A tryptophan, with its broad aromatic ring, stands out on one helix of the target, a DRBM domain-containing protein from Agaricomycetes fungi. The binder is a nanobody of 122 residues. Nothing here is tested in the laboratory: the structures and all changes in binding come from a model.

Target sequence: MANEGTVLLNNWLQARNRVTSLSWEESTTGPRHSPQWTSVCKIDGQDYGRGTGAQKHLARDIAAKAALERLIQESE

Starting nanobody: QVQLQESGGGLVQAGGSLRLSCAASGTGGRVIFMGWYRQAPGKERELVAGIISRTTIFYADSVKGRFTISRDNAKNTVYLQMNSLKPEDTAVYYCAVMQLSGRRGPELYQYWGQGTQVTVSS

Predicted structure:
Amino acid sequence: MANEGTVLLNNWLQARNRVTSLSWEESTTGPRHSPQWTSVCKIDGQDYGRGTGAQKHLARDIAAKAALERLIQESE
Amino acid sequence: QVQLQESGGGLVQAGGSLRLSCAASGTGGRVIFMGWYRQAPGKERELVAGIISRTTIFYADSVKGRFTISRDNAKNTVYLQMNSLKPEDTAVYYCAVMQLSGRRGPELYQYWGQGTQVTVSS
């Protein structure tokens, strides 16, 4: 299953009591029968990652992986 | 090219214990996740336990208090100690590794082992 980015991000934040820092901005483009989803993962209101895909959960997974990578880099 | 080799599965009576291990080789980038998933027949693969960035450990609710995950960073190996096993724990257990690629932007690549069978009989 290709949703491990959102799972890992949530667990990383939960371990630090930061789960409430996470929020999402989402939008679609293109024809309604074939939309392109864009998800932006925000941490404390700041853009940490962006993803696109044919489905919302795919876009979120990409965004979450990007956000997690940045959060890990900042904490090291 | 990342290769994962799981071992330690088998048949055990309910209440028993098993210890799984997974050795990762060919990791050209930084490994930021090592963990275990499982899949029982007819069910979706589920996350059991994982370690993020060597310090963040988490468990599925169904295994908390019974399973312990650990990692040997020098050997790039993750272990899952499974105690108080129940028939419901019967599944193929897969090692999973996620690593960062430092190329163009942040990309996380996920790799899977071939799986090891754990069977818990009553």

Numbering runs sequentially along each chain, with no antibody scheme. Every mutation is in the nanobody, and each variant is built on and compared with the running best. At first that is the starting design, which the model cannot place on the target with confidence.

What does M to L at position 98, in CDR3, do? The methionine has no known target partner.

Prediction: The mutation is computed to be about neutral and is not kept. The leucine only grazes target L8, probably too little contact to matter.

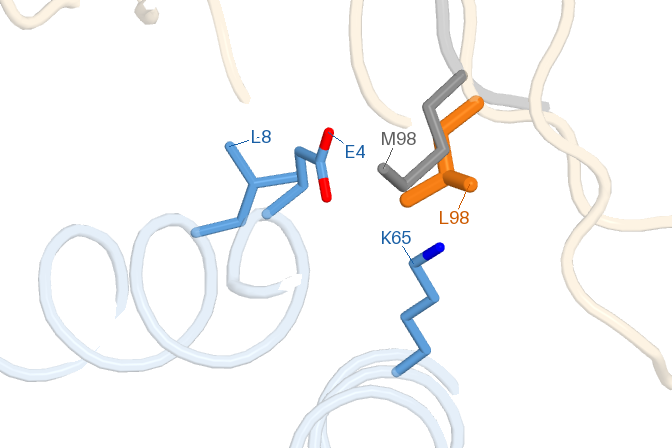
M to L at position 98 near target E4, L8 and K65, with the old side chain gray, the new one orange and target residues blue. The close-ups each come from a single predicted structure, whose polar contacts are dashed; some don't hold up in repeat predictions, and the text doesn't count them.

What about R to Y at position 30, in CDR1, together with F to H at position 58, in CDR2? Neither original residue has reliable contacts.

Prediction: This variant is predicted to bind more weakly. Its placement stays uncertain, and neither mutation can be singled out.

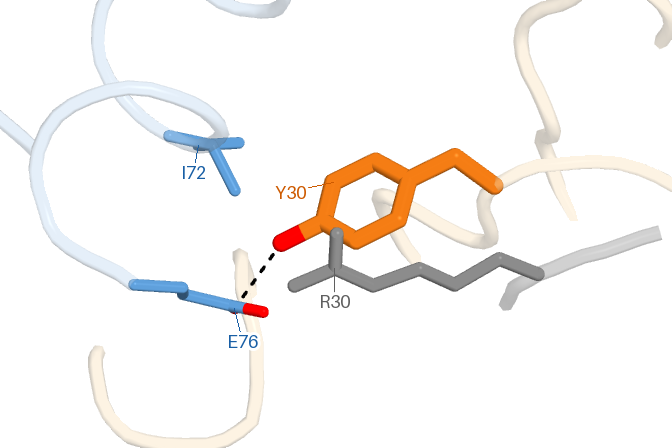
R to Y at position 30, with target I72 and E76.

How does P to L at position 106 fare? This CDR3 proline has no established partner.

Prediction: The change is computed to be unfavorable. No dependable contacts emerge, though losing proline's rigid ring may loosen the loop.

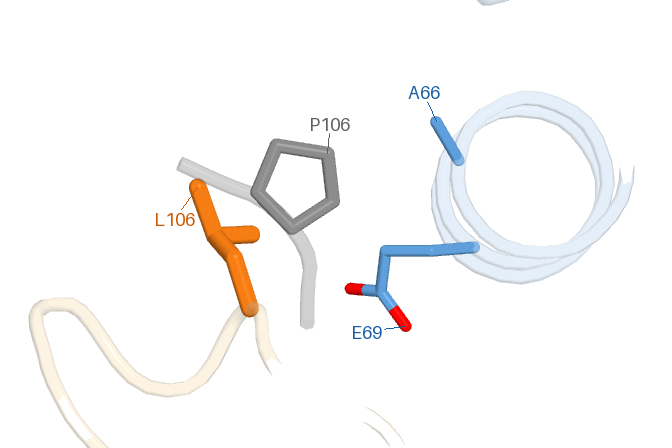
P to L at position 106, with target A66 and E69.

What happens with F to N at position 58, which swaps an aromatic ring of unknown contacts for a small amide?

Prediction: Binding is predicted to be impaired, and the pose remains unresolved. Both variants that put a more polar residue here lose ground, hinting that the hydrophobic ring is useful.

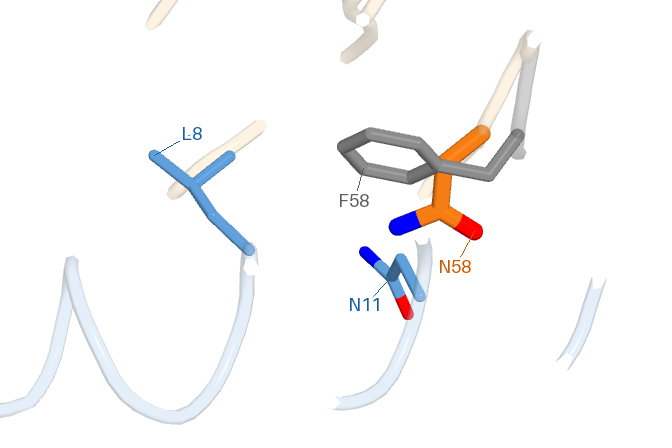
F to N at position 58, with target L8 and N11.

What does F to L at position 33, in CDR1, bring? What this phenylalanine touches is not yet known.

Prediction: The smaller side chain is computed to be unfavorable in this background. With no trustworthy pose, the reason is unclear.

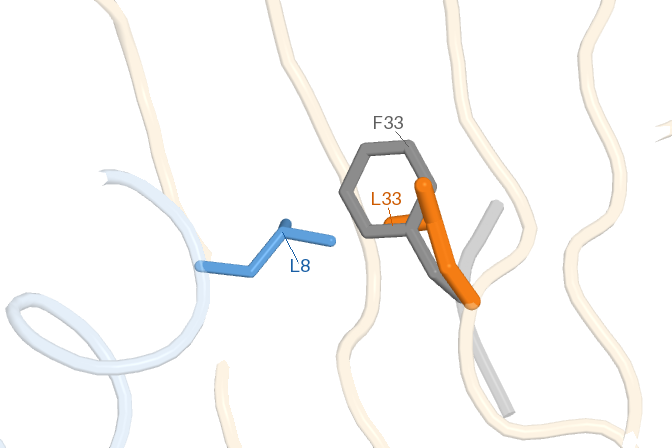
F to L at position 33, with target L8.

Suppose S to F at position 53, in CDR2, comes with L to F at position 100, in CDR3. Neither starting residue has a defined partner, so what do two added rings do?

Prediction: The pair is predicted to impair binding. The nanobody still finds no clear position, and either ring could be responsible.

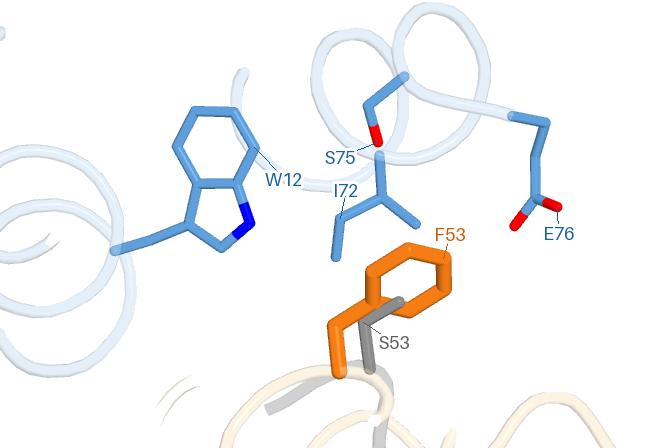
S to F at position 53, with target W12, I72, S75 and E76.

How does I to T at position 52, another CDR2 residue without assigned contacts, compare?

Prediction: The variant is predicted to bind more weakly. Its pose is uncertain too, but the smaller, polar threonine may give up useful hydrophobic surface.

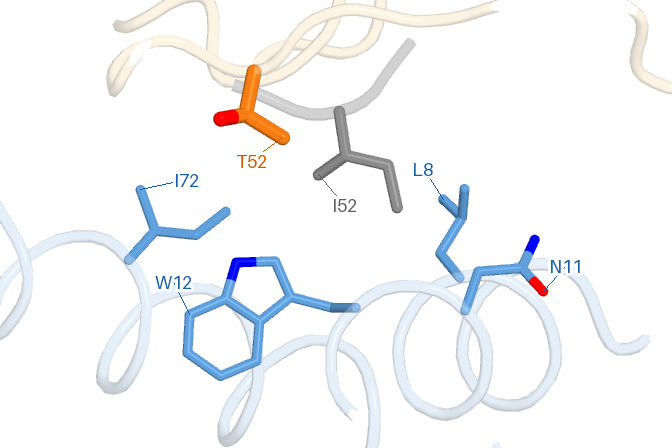
I to T at position 52, with target L8, N11, W12 and I72.

What follows from S to Q at position 53 plus T to N at position 56? Amides replace two CDR2 hydroxyls whose partners are unknown.

Prediction: Together they are computed to be unfavorable. No reliable interface appears to explain why.

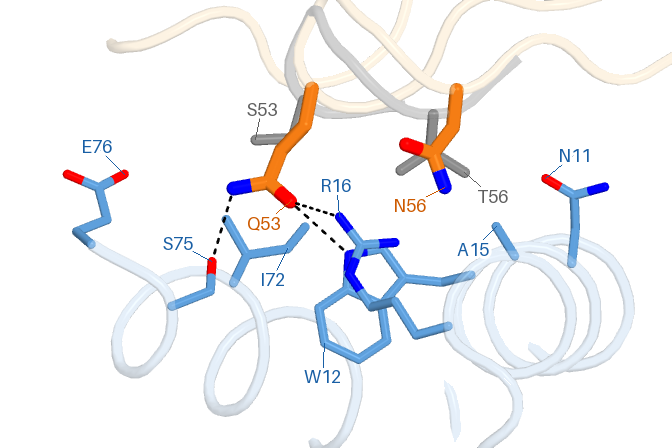
S to Q at position 53 and T to N at position 56, with target N11, W12, A15, R16, I72, S75 and E76.

And S to I at position 53 alone, with the serine's contacts still undefined?

Prediction: This mutation is predicted to impair binding, again without a settled pose. Every larger residue tried here belongs to a losing variant, so space may be limited.

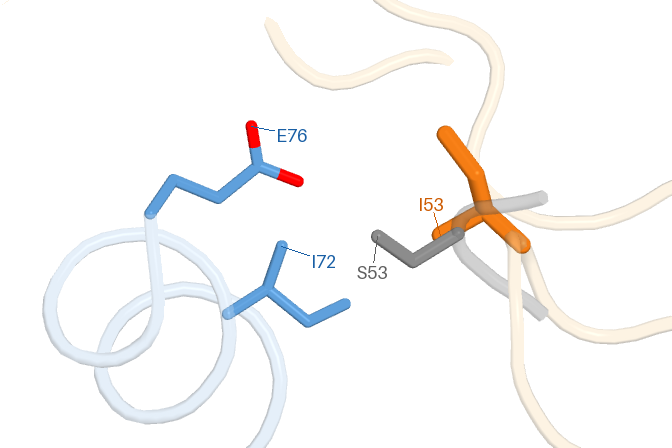
S to I at position 53, with target I72 and E76.

What does L to H at position 100 do? The leucine has no known contact with the target.

Prediction: The variant is predicted to bind far more tightly and becomes the running best. The nanobody now has a defined pose, with its H100 hydrogen bonded to target E69. Histidine can donate a hydrogen bond to a carboxylate, as leucine cannot, and this plausibly anchors CDR3.

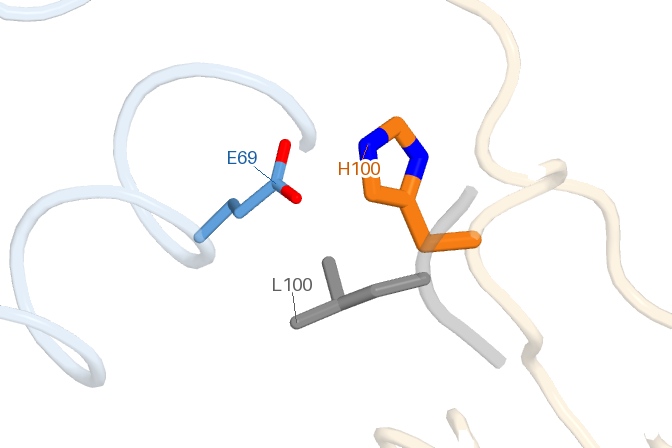
L to H at position 100, with target E69.

How about Q to H at position 110, in CDR3, where the glutamine rests against target E4?

Prediction: The mutation is computed to be strongly unfavorable and is dropped. The histidine keeps that packing and hydrogen bonds to E4. Binder Y37 gains contact with target M1 and E4, and binder I32 with target I72. However, binder I52 leaves target W12, and binder W112 leaves E4. Losing the hydrophobic contact with W12 may outweigh the gains.

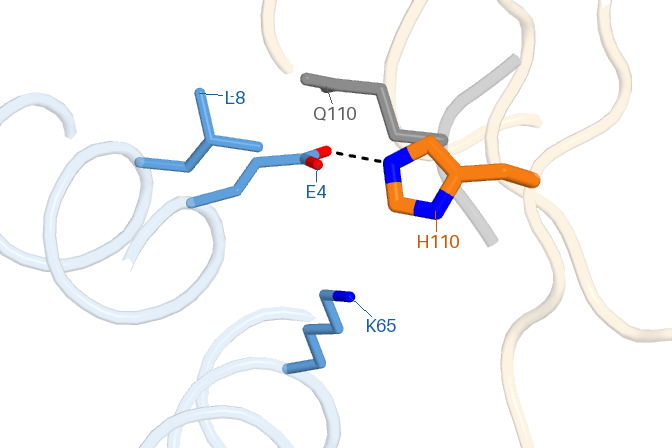
Q to H at position 110, with target E4, L8 and K65.

What changes with R to K at position 30, where the arginine makes no lasting target contact?

Prediction: Predicted binding is essentially unchanged, so arginine stays. The lysine forms a salt bridge with target E76, and binder L108 settles against target E69. A salt bridge to the target's last residue, probably mobile and exposed to water, may be worth little.

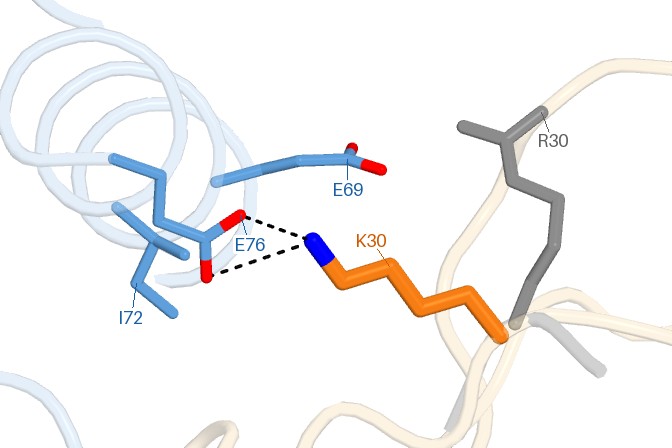
R to K at position 30, with target E69, I72 and E76.

What about S to G at position 53? In the running best, the serine lies against target I72 and hydrogen bonds to target E76.

Prediction: The change is predicted to improve binding greatly and joins H100 in the running best. Glycine only brushes I72 and E76, but binder I32 now packs against target L68, E69 and I72. Removing the side chain probably lets CDR1 sit closer to this helix, and hydrophobic packing repays the lost hydrogen bond.

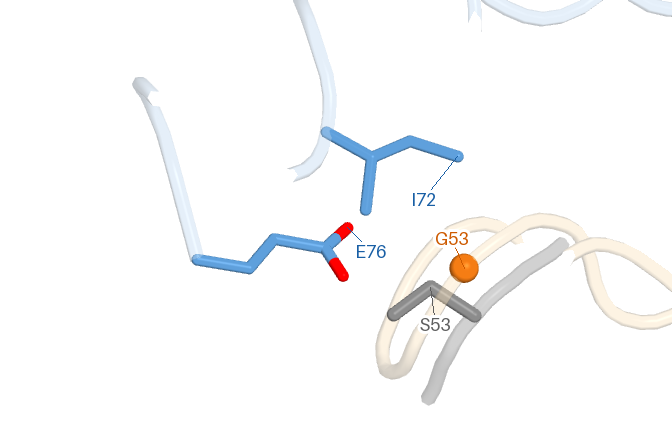
S to G at position 53, with target I72 and E76.

How does T to I at position 55, in CDR2, turn out, given that the threonine hydrogen bonds to target E76?

Prediction: It is computed to be roughly neutral and is not adopted. Isoleucine leans on E76 instead, suggesting that this hydrogen bond is dispensable.

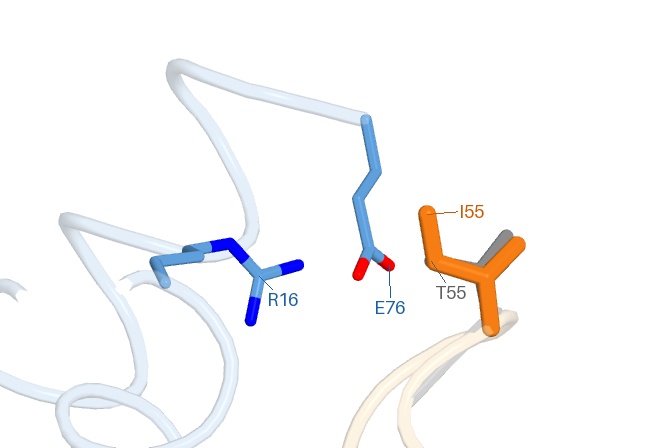
T to I at position 55, with target R16 and E76.

What does R to K at position 30 do with G53 in place, now that the arginine grazes target Q73?

Prediction: Again, predicted binding hardly moves, and arginine remains. Lysine only skims target I72 and Q73, so the two positive side chains seem interchangeable here.

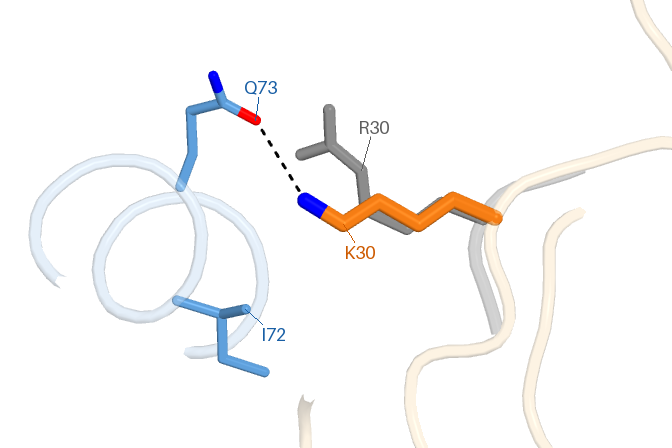
R to K at position 30, with target I72 and Q73.

What comes of L to I at position 108, in CDR3? The leucine packs against target K65 and E69, with a backbone hydrogen bond to K65.

Prediction: The swap is computed to make little difference and is left out. Isoleucine preserves these contacts, as one might expect of an isomer, although binder I32 slips off target I72.

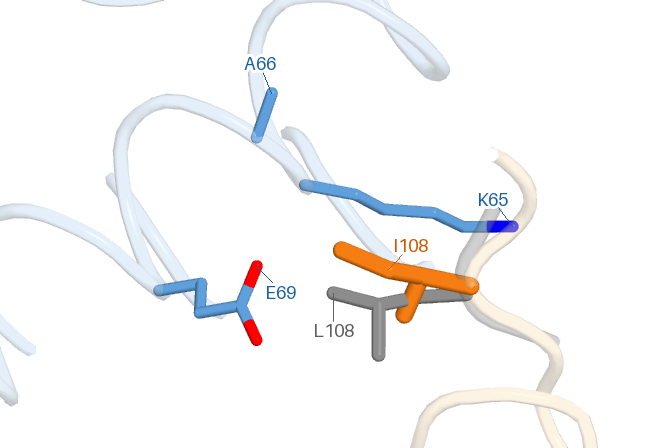
L to I at position 108, with target K65, A66 and E69.

What happens when F to L at position 33 and Q to H at position 110 come together? The phenylalanine sits against target L8, and the glutamine against target E4.

Prediction: This variant is predicted to bind more tightly, and both mutations enter the running best. L33 still packs on L8, while H110 meets target M1 and hydrogen bonds to E4. Binder Y37 also packs on M1 and hydrogen bonds to E4, binder R30 reaches target Q73, and binder M98 leaves L8.

Each mutation was computed to be unfavorable alone, in an earlier background, so neither can take the credit. Binder I52 keeps its contact with target W12 this time. Perhaps the smaller L33, or the G53 already present, lets the nanobody reach E4 without that sacrifice.

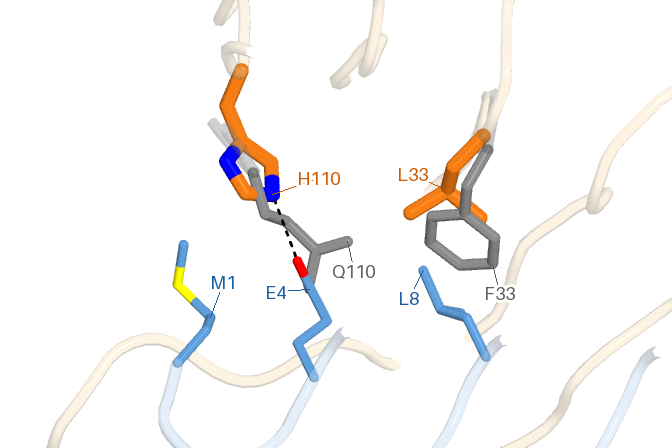
Q to H at position 110 and F to L at position 33, with target M1, E4 and L8.

What does G to A at position 53 do, where the glycine makes only glancing contact with target I72 and E76?

Prediction: The added methyl is computed to be unfavorable, so glycine stays. Alanine packs on I72, binder R30 forms a salt bridge with E76, and binder T55 hydrogen bonds to target R16. But binder R54 loses its packing and backbone hydrogen bond with E76, and binder M98 parts from target K65. Even a methyl seems enough to shift the fit, or the loop may need glycine's flexibility.

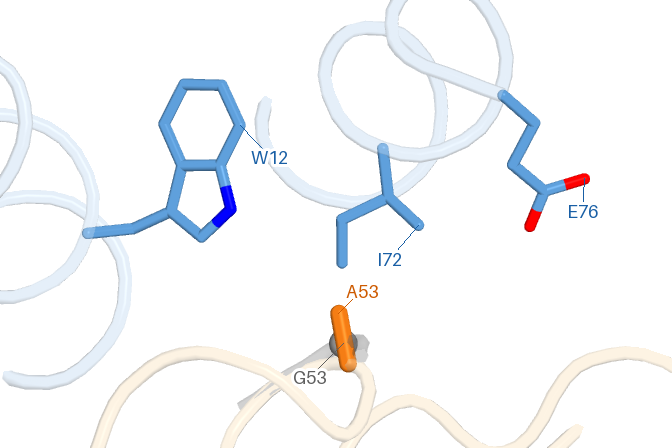
G to A at position 53, with target W12, I72 and E76.

The best design overall carries L33, G53, H100 and H110. It is predicted to bind far more tightly than the start, with a confidently modelled interface.

Final nanobody: QVQLQESGGGLVQAGGSLRLSCAASGTGGRVILMGWYRQAPGKERELVAGIIGRTTIFYADSVKGRFTISRDNAKNTVYLQMNSLKPEDTAVYYCAVMQHSGRRGPELYHYWGQGTQVTVSS

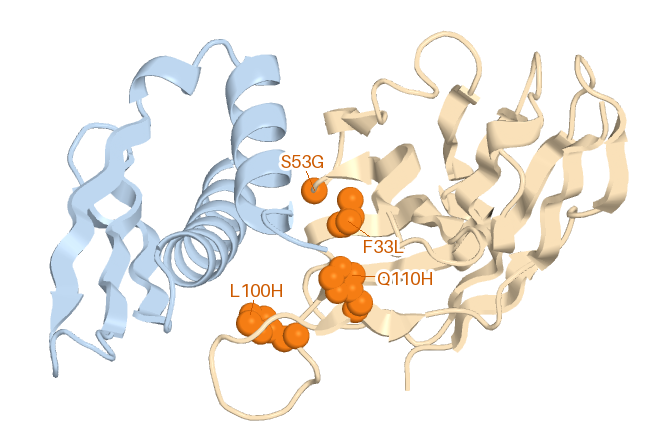
The whole final complex, with the target pale blue, the binder pale orange and the side chains that differ from the start as orange spheres.

The predictions favor hydrophobic side chains against the target's helices: binder I52 on target L8, W12 and L68, binder I32 on L68, E69 and I72, binder L33 on L8, and binder F58 on V7 and N11. Around these, they favor hydrogen bond donors facing the target's glutamates, above all binder H100 at E69. Binder Y37 and H110 do the same at target E4, though H110 is favored only in the design that also has L33 and G53. Binder position 53 does best as glycine, while positions 30, 55 and 108 tolerate the substitutions tried singly in a defined pose.

The predictions argue against a side chain at binder position 53, polar replacements at 52 or 58, and leucine for the proline at 106, though those last three rest on uncertain poses. They also discourage gaining a hydrogen bond or salt bridge at the edge of the site at the cost of packing elsewhere, especially on target W12.